Side-chain swaps in a minibinder against a Mycoplasma iguanae restriction subunit

The starting design was a 92-residue minibinder modelled against restriction endonuclease subunit S from Mycoplasma iguanae, possibly just one domain of it. Nothing was measured in a lab: the structures and the effect of every change were computed.

Target sequence: MGEIIWKSFKLGDLFEFITVSRSLTLKNYNLLDQVQDNYIKVVTSSKNNSYKYINKDDLDPTIPIFRNQLTINKNGSVGYCFYHDYDFVATADTCILSYKNKDLEKLDNSVNHFLAKILSNLLLTISTIIHIN

Starting design: MYLKISKTKDKFRAETFDDDGNVTLFVEDENGKVSFYTNGEDPVEMSVKDDEITVDGKKVDLDKVAKFFKKLFGLEDADEFEVEVEFEDEED

The two are predicted to dock like this:
């Protein structure tokens, strides 16, 4: 027999919000619609988790490369959350969510995928309220 | 909006609710039988085939999901639980 517990959490209680300080301006790059050797995924603020690919050799070396991270859209399709189980670069219209508790970060990919589903569903109705500095 | 997570011996259930109290998503595994609902507005694809859940084409292990929520809520010693969670927005 279970106990009913009310909890209130802020996203900032679970995550560090990493904003890409250097803008990745996609028009400056030749993008592909499919994976190819030496190309890396580009994550944008798209409503659909659409994949474009950019040649790693063309990247400004100051652009950070992320892997195995949740993202949340902060412009465009605000509140959309995705889990990326690959290497990627992100535009400034997205925010990378990094677990504050690193023990949670080590959980199975299935937890991260499920959490992305839950967060996206929850945040769509309040997406215009979420501001990430 | 809020999230409800419950676990009994035979059943795991996760639900999300809008501000009017309507269910916008649920996932339930009862004795290996999986049911799900979504209002179709979210961007992350979820499907169930042969009682196996996938999200974005990846198999989801609900026992590990339950373990995550137990750890998050400090309920590692509980066999059964029910938690309702309200996520608060960050302020500027």
């Amino acid at each position: 027999m279970g106990e009913i517990i009310w909890k209130s959490f802020k996203l900032g209680d679970l995550f560090e919000f990493i904003t890409v300080s250097r803008s990745l301006t996609l028009k400056n790059y030749n993008l592909l619609d499919q994976v190819q050797d030496n190309y890396i995924k580009v994550v944008t603020s798209s409503k659909n988790n659409s994949y474009k690919y950019i040649n790693k050799d063309d990247l400004d070396p100051t652009i950070p490369i992320f892997r195995n991270q949740l993202t949340i859209n902060k412009n465009g399709s605000v509140g959309y959350c995705f889990y990326h189980d690959y290497d990627f670069v992100a535009t400034a219209d997205t925010c990378i969510l990094s677990y504050k508790n690193k023990d949670l970060e080590k959980l199975d990919n299935s937890v991260n995928h499920f959490l992305a589903k839950i967060l996206s569903n929850l945040l769509l109705t309040i997406s215009t309220i979420i501001h990430i500095n | 909006m809020y999230l409800k997570i419950s676990k009994t011996k035979d059943k795991f259930r996760a639900e999300t609710f809008d501000d009017d109290g309507n269910v916008t998503l649920f996932v339930e595994d009862e004795n290996g039988k999986v049911s799900f609902y979504t209002n179709g507005e979210d961007p992350v694809e979820m499907s169930v085939k042969d009682d196996e859940i996938t999200v974005d084409g990846k198999k989801v292990d609900l026992d590990k999901v339950a373990k995550f929520f137990k750890k998050l809520f400090g309920l590692e010693d509980a066999d059964e639980f029910e938690v309702e969670v309200e996520f608060e927005d960050e302020e500027d």

The binder's strand 7 paired with the target's backbone at Ile5, Lys7 and Phe9. Its sheet and helix gathered around a target helix bearing Phe114, Lys117, Ile118 and Asn121. Each round applied swaps to the best binder so far, the parent sequence, and was judged against it.

Round 1, Lys59Thr with Glu80Phe, was predicted to be neutral. Position 59 only grazed target Ser110, and position 80 only brushed the target's N-terminus, so the new ring found little to cover.

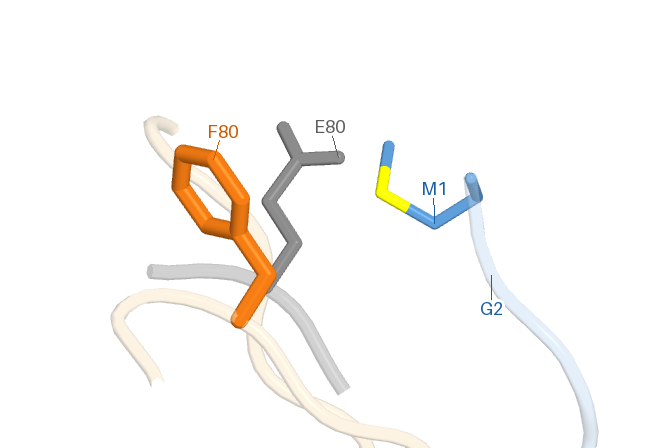
Glu80Phe near target Met1 and Gly2, with the old side chain gray, the new one orange and target residues blue. Throughout, dashed lines are the polar contacts of just the one model drawn; the text follows the consensus of the predictions, so the two can differ.

Round 2 combined Val44Asp, Val60Asn, Phe81Asn and Asp89Ile, and computed binding fell sharply, leaving no reliable pose. Binder Val44 had rested against target Lys117 and Val60 against target Phe114. Making three hydrophobic positions polar may have cost both interface and internal packing.

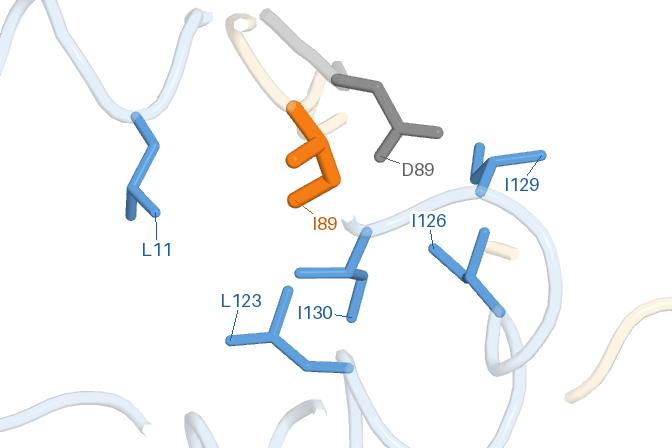
Asp89Ile with target Leu11, Leu123, Ile126, Ile129 and Ile130.

In round 3, Leu3Glu, Leu62Gln, Leu72Ile and Asp92His were predicted to be strongly deleterious. The complex could not be placed with confidence. The three leucines had touched target Ile118, Phe114 and Leu14 respectively, greasy partners that would probably suit glutamate or glutamine poorly.

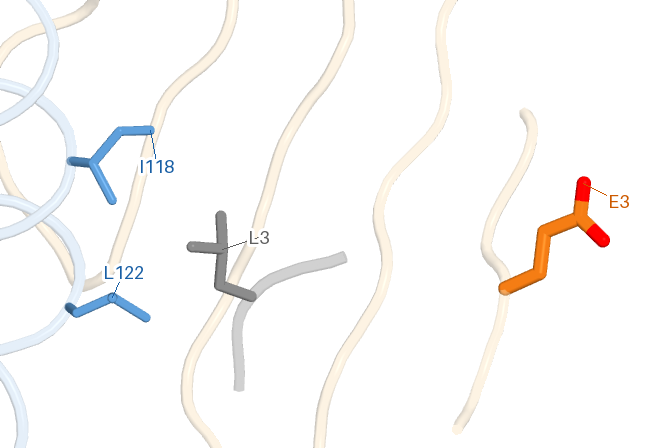
Leu3Glu, overlaid on the earlier pose, with target Ile118 and Leu122.

Computed binding went far down in round 4 with Leu25Glu, Asp56Gly, Glu80Leu and Val83Ile, and the pose became uncertain. Binder Leu25 had lain against target Lys117 and Asn121. Burying a charge there is one plausible cause, though none of the swaps was tested alone.

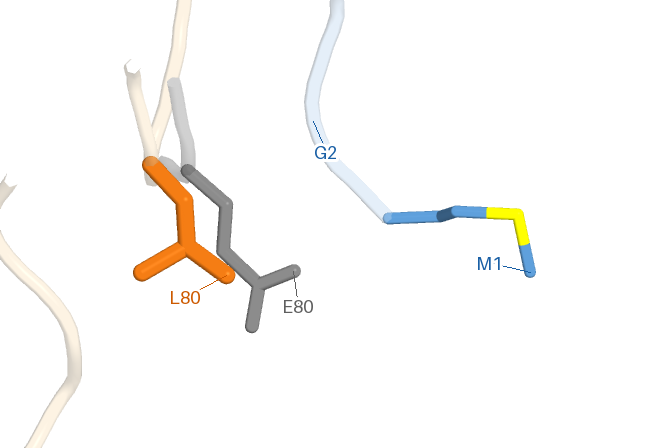
Glu80Leu, overlaid on the earlier pose, with target Met1 and Gly2.

Round 5 paired Glu45Leu with Asp92Glu and was predicted to be harmless. Neither loop position held a steady target contact before or after, which probably explains the indifference.

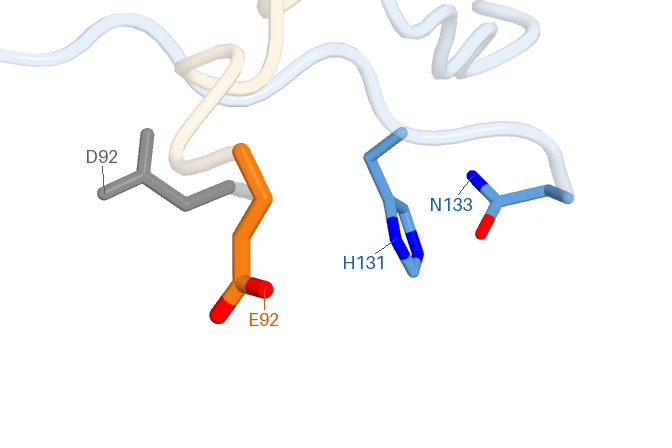
Asp92Glu with target His131 and Asn133.

Leu62Ile, Glu86Arg and Glu88Ala left computed binding about level in round 6. Position 62 let go of target Phe114, and position 88 nearly left target Lys10. Binder Arg86 kept the backbone pairing with target Phe9 and extended it to Leu11. Such bonds use main-chain atoms, so they can survive a charge reversal.

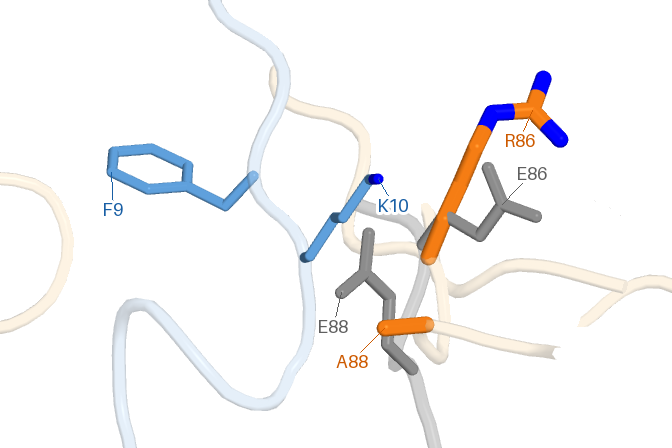
Glu86Arg and Glu88Ala with target Phe9 and Lys10, the old binder overlaid on the new pose.

Round 7 brought Thr24Asp, Val44Ile, Glu90Met and Asp92Gln, a set predicted to be neutral. The larger Ile44 added packing on target Phe82 and Ala116, and Met90 reached target Phe17. Position 24 lost its hydrogen bond to target Asn121, so gains and losses may have cancelled.

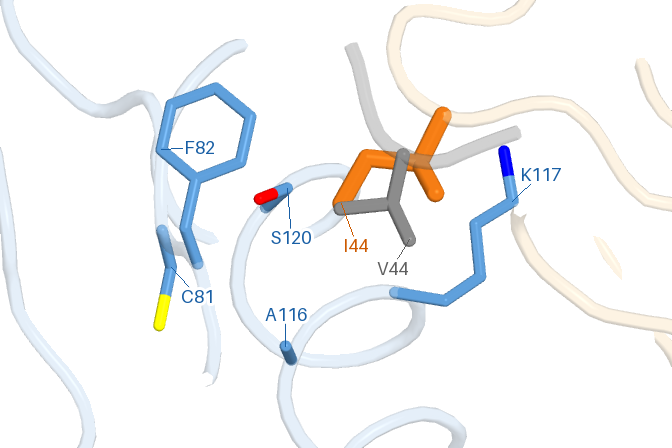
Val44Ile with target Cys81, Phe82, Ala116, Lys117 and Ser120.

Val44Glu, Glu45Lys and Lys58Tyr, in round 8, made little difference to computed binding. Binder Glu44 still leaned on target Lys117 but lacked the backbone hydrogen bond. Tyr58 gave up a salt bridge to target Asp85 while spreading across target Asn109, Ser110 and His113.

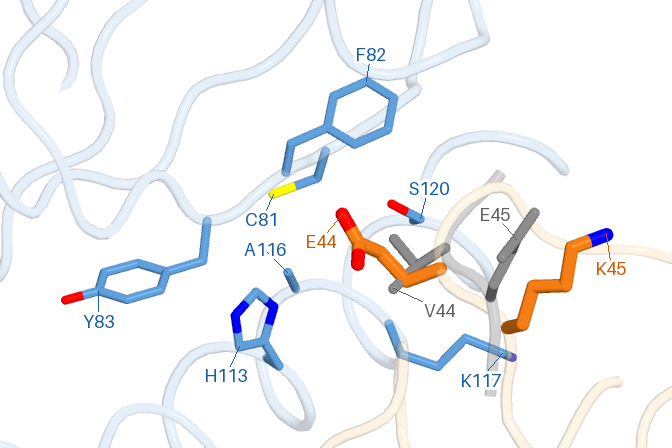
Val44Glu and Glu45Lys with target residues including Phe82, His113 and Lys117.

With Phe36Ala, Phe68Glu and Glu90Asp in round 9, computed binding went up, and this variant became the parent sequence. The contacts do not readily explain it. Positions 36 and 90 had no steady partner, and Glu68 kept target Leu107 and Val111 while losing Tyr99, Leu104 and Leu115. Nearby, binder Phe69 gained target Val111, so the helix may have settled differently.

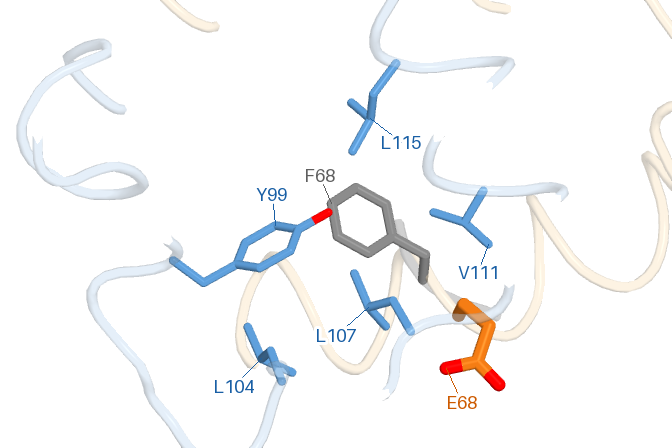
Phe68Glu with target Tyr99, Leu104, Leu107, Val111 and Leu115.

Round 10, Phe87Met plus Glu88Arg, was predicted to be harmless, with no gain. Methionine covered less of the target's hydrophobic patch but retained Leu11, Leu122 and Ile126, apparently enough. Position 88 traded a salt bridge with target Lys10 for packing on target Ile129.

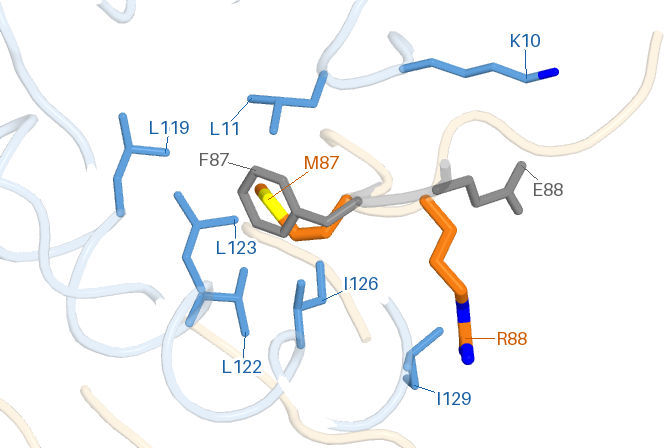
Phe87Met and Glu88Arg with target residues including Lys10, Leu11, Ile126 and Ile129.

Tyr2Lys, Leu75Glu and Asp92Leu were predicted to be very harmful in round 11, and no dependable complex emerged. Positions 2 and 92 had been marginal to the interface, whereas binder Leu75 had packed against target Ile5 and Lys7. That makes its replacement by a charge the likeliest suspect.

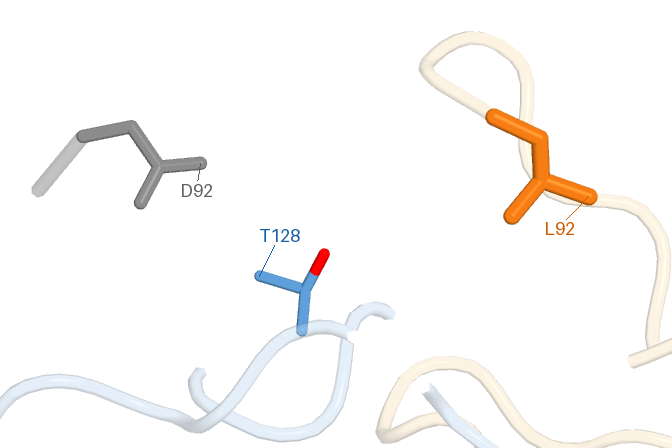
Asp92Leu, overlaid on the earlier pose, with target Thr128.

In round 12, Pro43Val and Glu84Thr were predicted to be neutral. Valine preserved the packing on target Tyr80 and Phe82 and added Lys47, although neighbouring binder Asp42 lost several contacts. Thr84 paired with the target's backbone just as glutamate had.

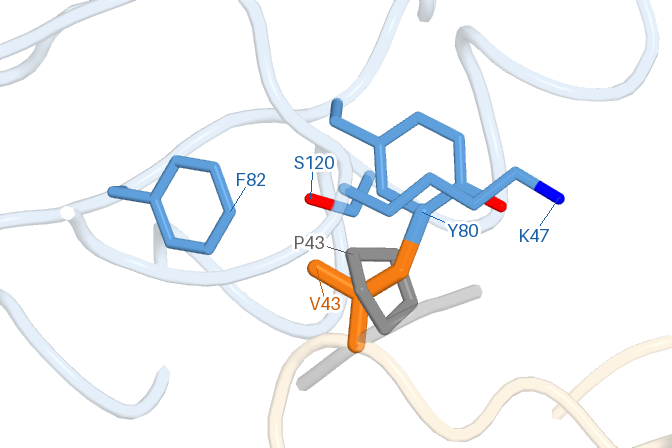
Pro43Val with target Lys47, Tyr80, Phe82 and Ser120.

Computed binding went down in round 13 with Tyr2Lys, Asp42Ser and Val44Gln. Binder Asp42 had formed a salt bridge to target Lys117 and a hydrogen bond to target Asn121. Neither Ser42 nor Gln44 kept a steady contact, suggesting that this loop had lost its hold on the target helix.

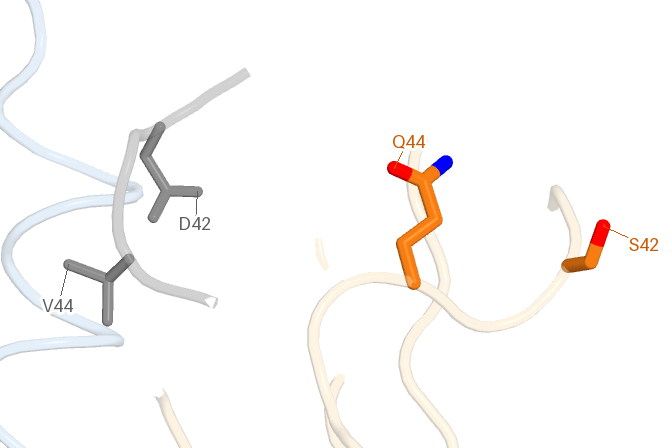
Val44Gln and Asp42Ser, the old binder overlaid on the new pose, with no target residue close enough to draw.

Round 14 introduced Val44His and Glu86Thr, which were predicted to be beneficial and were carried forward. Histidine kept the contacts with target Lys117, packed on Phe82 and Ala116, and hydrogen-bonded to Ser120 and the Cys81 backbone. A ring with polar nitrogens seems suited to this partly polar site. Thr86 also added a hydrogen bond to the backbone of target Phe9, so either swap may have contributed.

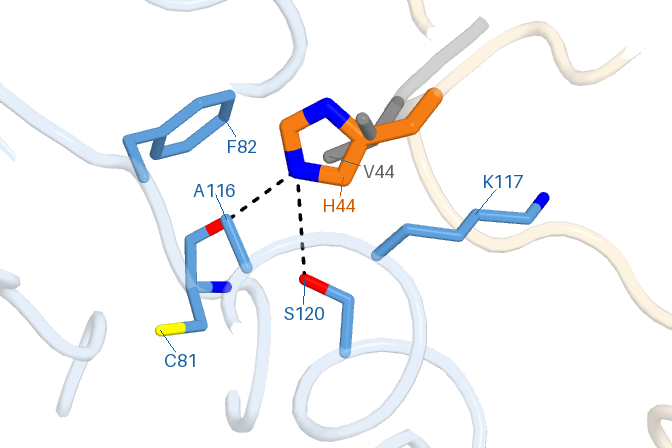
Val44His with target Cys81, Phe82, Ala116, Lys117 and Ser120.

His44Gln, Glu68Lys and Thr86Glu sent computed binding steeply down in round 15. Gln44 still reached target Cys81 and Phe82 but lost the Ser120 bond and the packing on Ala116 and Lys117. Position 86 lost its extra bond too. Lys68 gained hydrogen bonds to target Tyr99 and Asn112 while releasing Asp108. Undoing the previous round's gains may account for part of the drop.

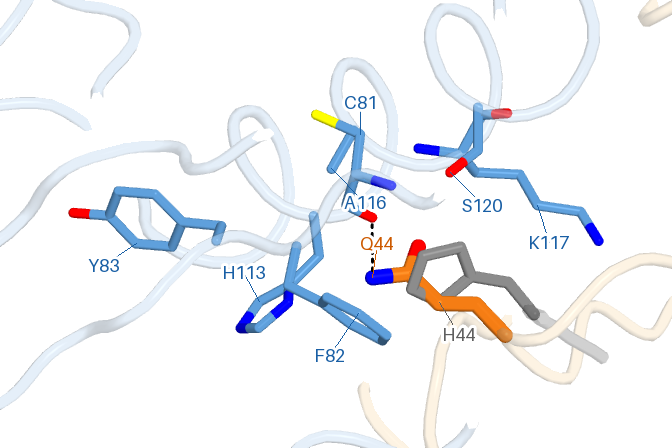
His44Gln with target residues including Cys81, Phe82, Lys117 and Ser120.

Round 16 tried Glu41Arg, Leu62Lys, Glu82Asp and Glu88Asn, predicted together to be severely deleterious. The binder shifted on the target. Position 62 lost target Phe114, position 88 lost its salt bridge to target Lys10, and Asp82 no longer paired with target Lys7. Similar losses at 62 and 88 had been tolerated earlier, so the weakened strand pairing or the new positive charges may have mattered more.

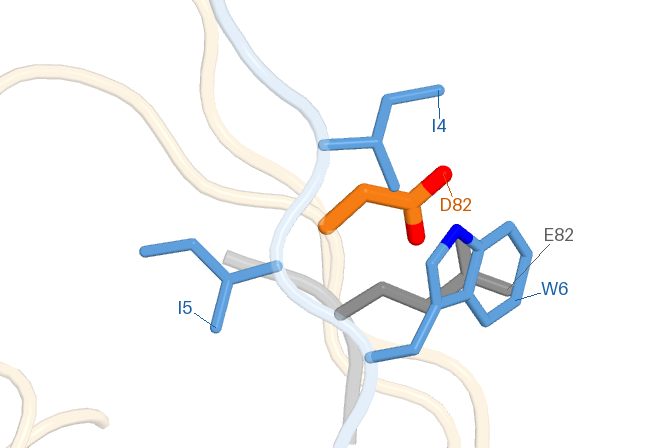
Glu82Asp with target Ile4, Ile5 and Trp6.

Glu41Lys with Phe87Glu, in round 17, was predicted to be highly harmful and gave no trustworthy pose. Binder Glu41 had hardly met the target, but Phe87 had sat among target Leu11, Leu123, Ile126 and Ile129. A carboxylate there would probably shed water without finding a polar partner.

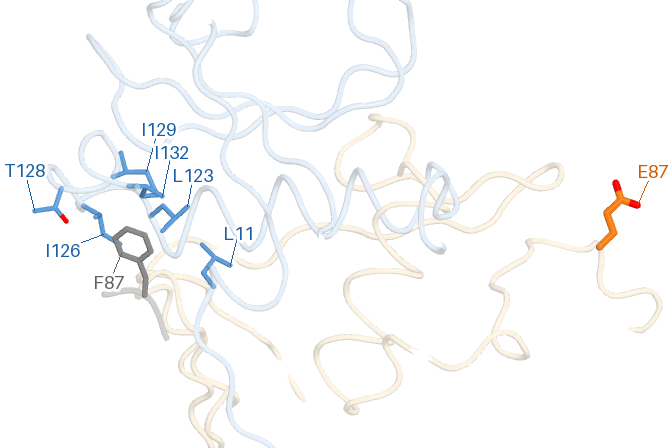
Phe87Glu, overlaid on the earlier pose, with target residues including Leu11, Leu123, Ile126 and Ile129.

Round 18 combined Ser6Thr, Asn22Lys, Glu68Arg and Phe87Tyr, which were predicted to be helpful and were kept. Positions 6 and 22 made no steady contact, and Tyr87 still covered target Leu11, Leu123 and Ile126. Arg68 packed along target Tyr99, Leu104, Leu107 and Val111 and hydrogen-bonded to Tyr99, Asn112 and the Asp108 backbone. Its broad tip may bridge these partners better than lysine's did, though the swap was never isolated.

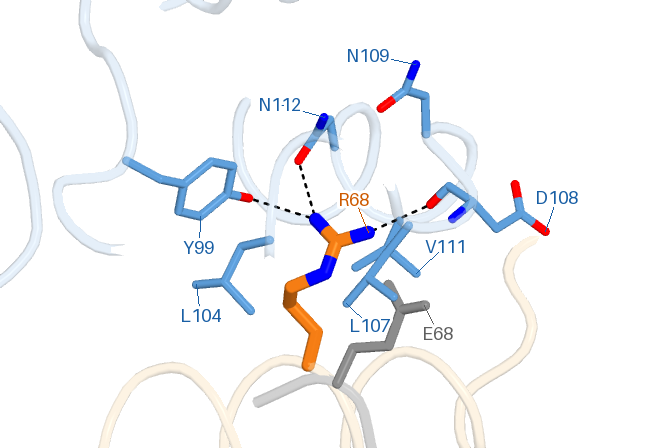
Glu68Arg with target residues including Tyr99, Leu104, Asp108 and Asn112.

That variant was the best overall, with a confidently modelled interface and predicted binding far above the start. It carried Ser6Thr, Asn22Lys, Phe36Ala, Val44His, Phe68Arg, Glu86Thr, Phe87Tyr and Glu90Asp.

Final design: MYLKITKTKDKFRAETFDDDGKVTLFVEDENGKVSAYTNGEDPHEMSVKDDEITVDGKKVDLDKVAKRFKKLFGLEDADEFEVEVTYEDDED

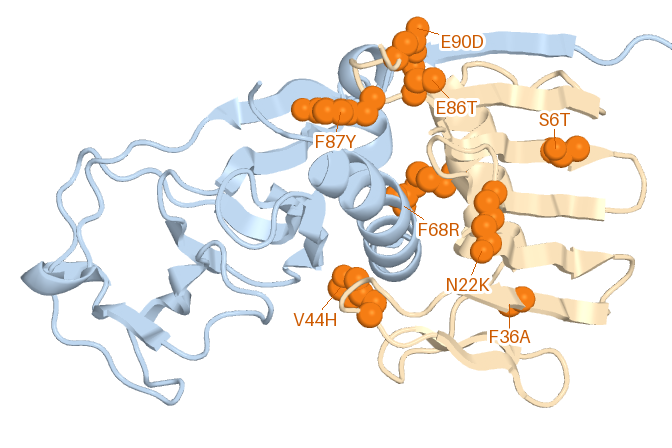
The final complex, target pale blue and binder pale orange, with side chains that differ from the start as orange spheres.

Taken together, the predictions favored a binder that pairs strand 7 with the target's backbone from Ile5 to Leu11, with some freedom in the side chains at 84 and 86. They favored hydrophobic residues at binder positions 3, 25, 60 and 75, facing target Phe114, Ile118 and Ile5, and an aromatic or methionine at 87 against the Leu11 and Ile126 patch. At the more polar sites, they favored Asp42 beside target Lys117 and Asn121, histidine at 44 between target Phe82 and Ser120, and arginine at 68 reaching target Tyr99 and Asn112. Most of these preferences were inferred from grouped swaps. The changes to avoid, by the same predictions, were charges at 3, 25, 75 or 87 and swaps that detach the loop at 42 to 44 or shorten the strand pairing.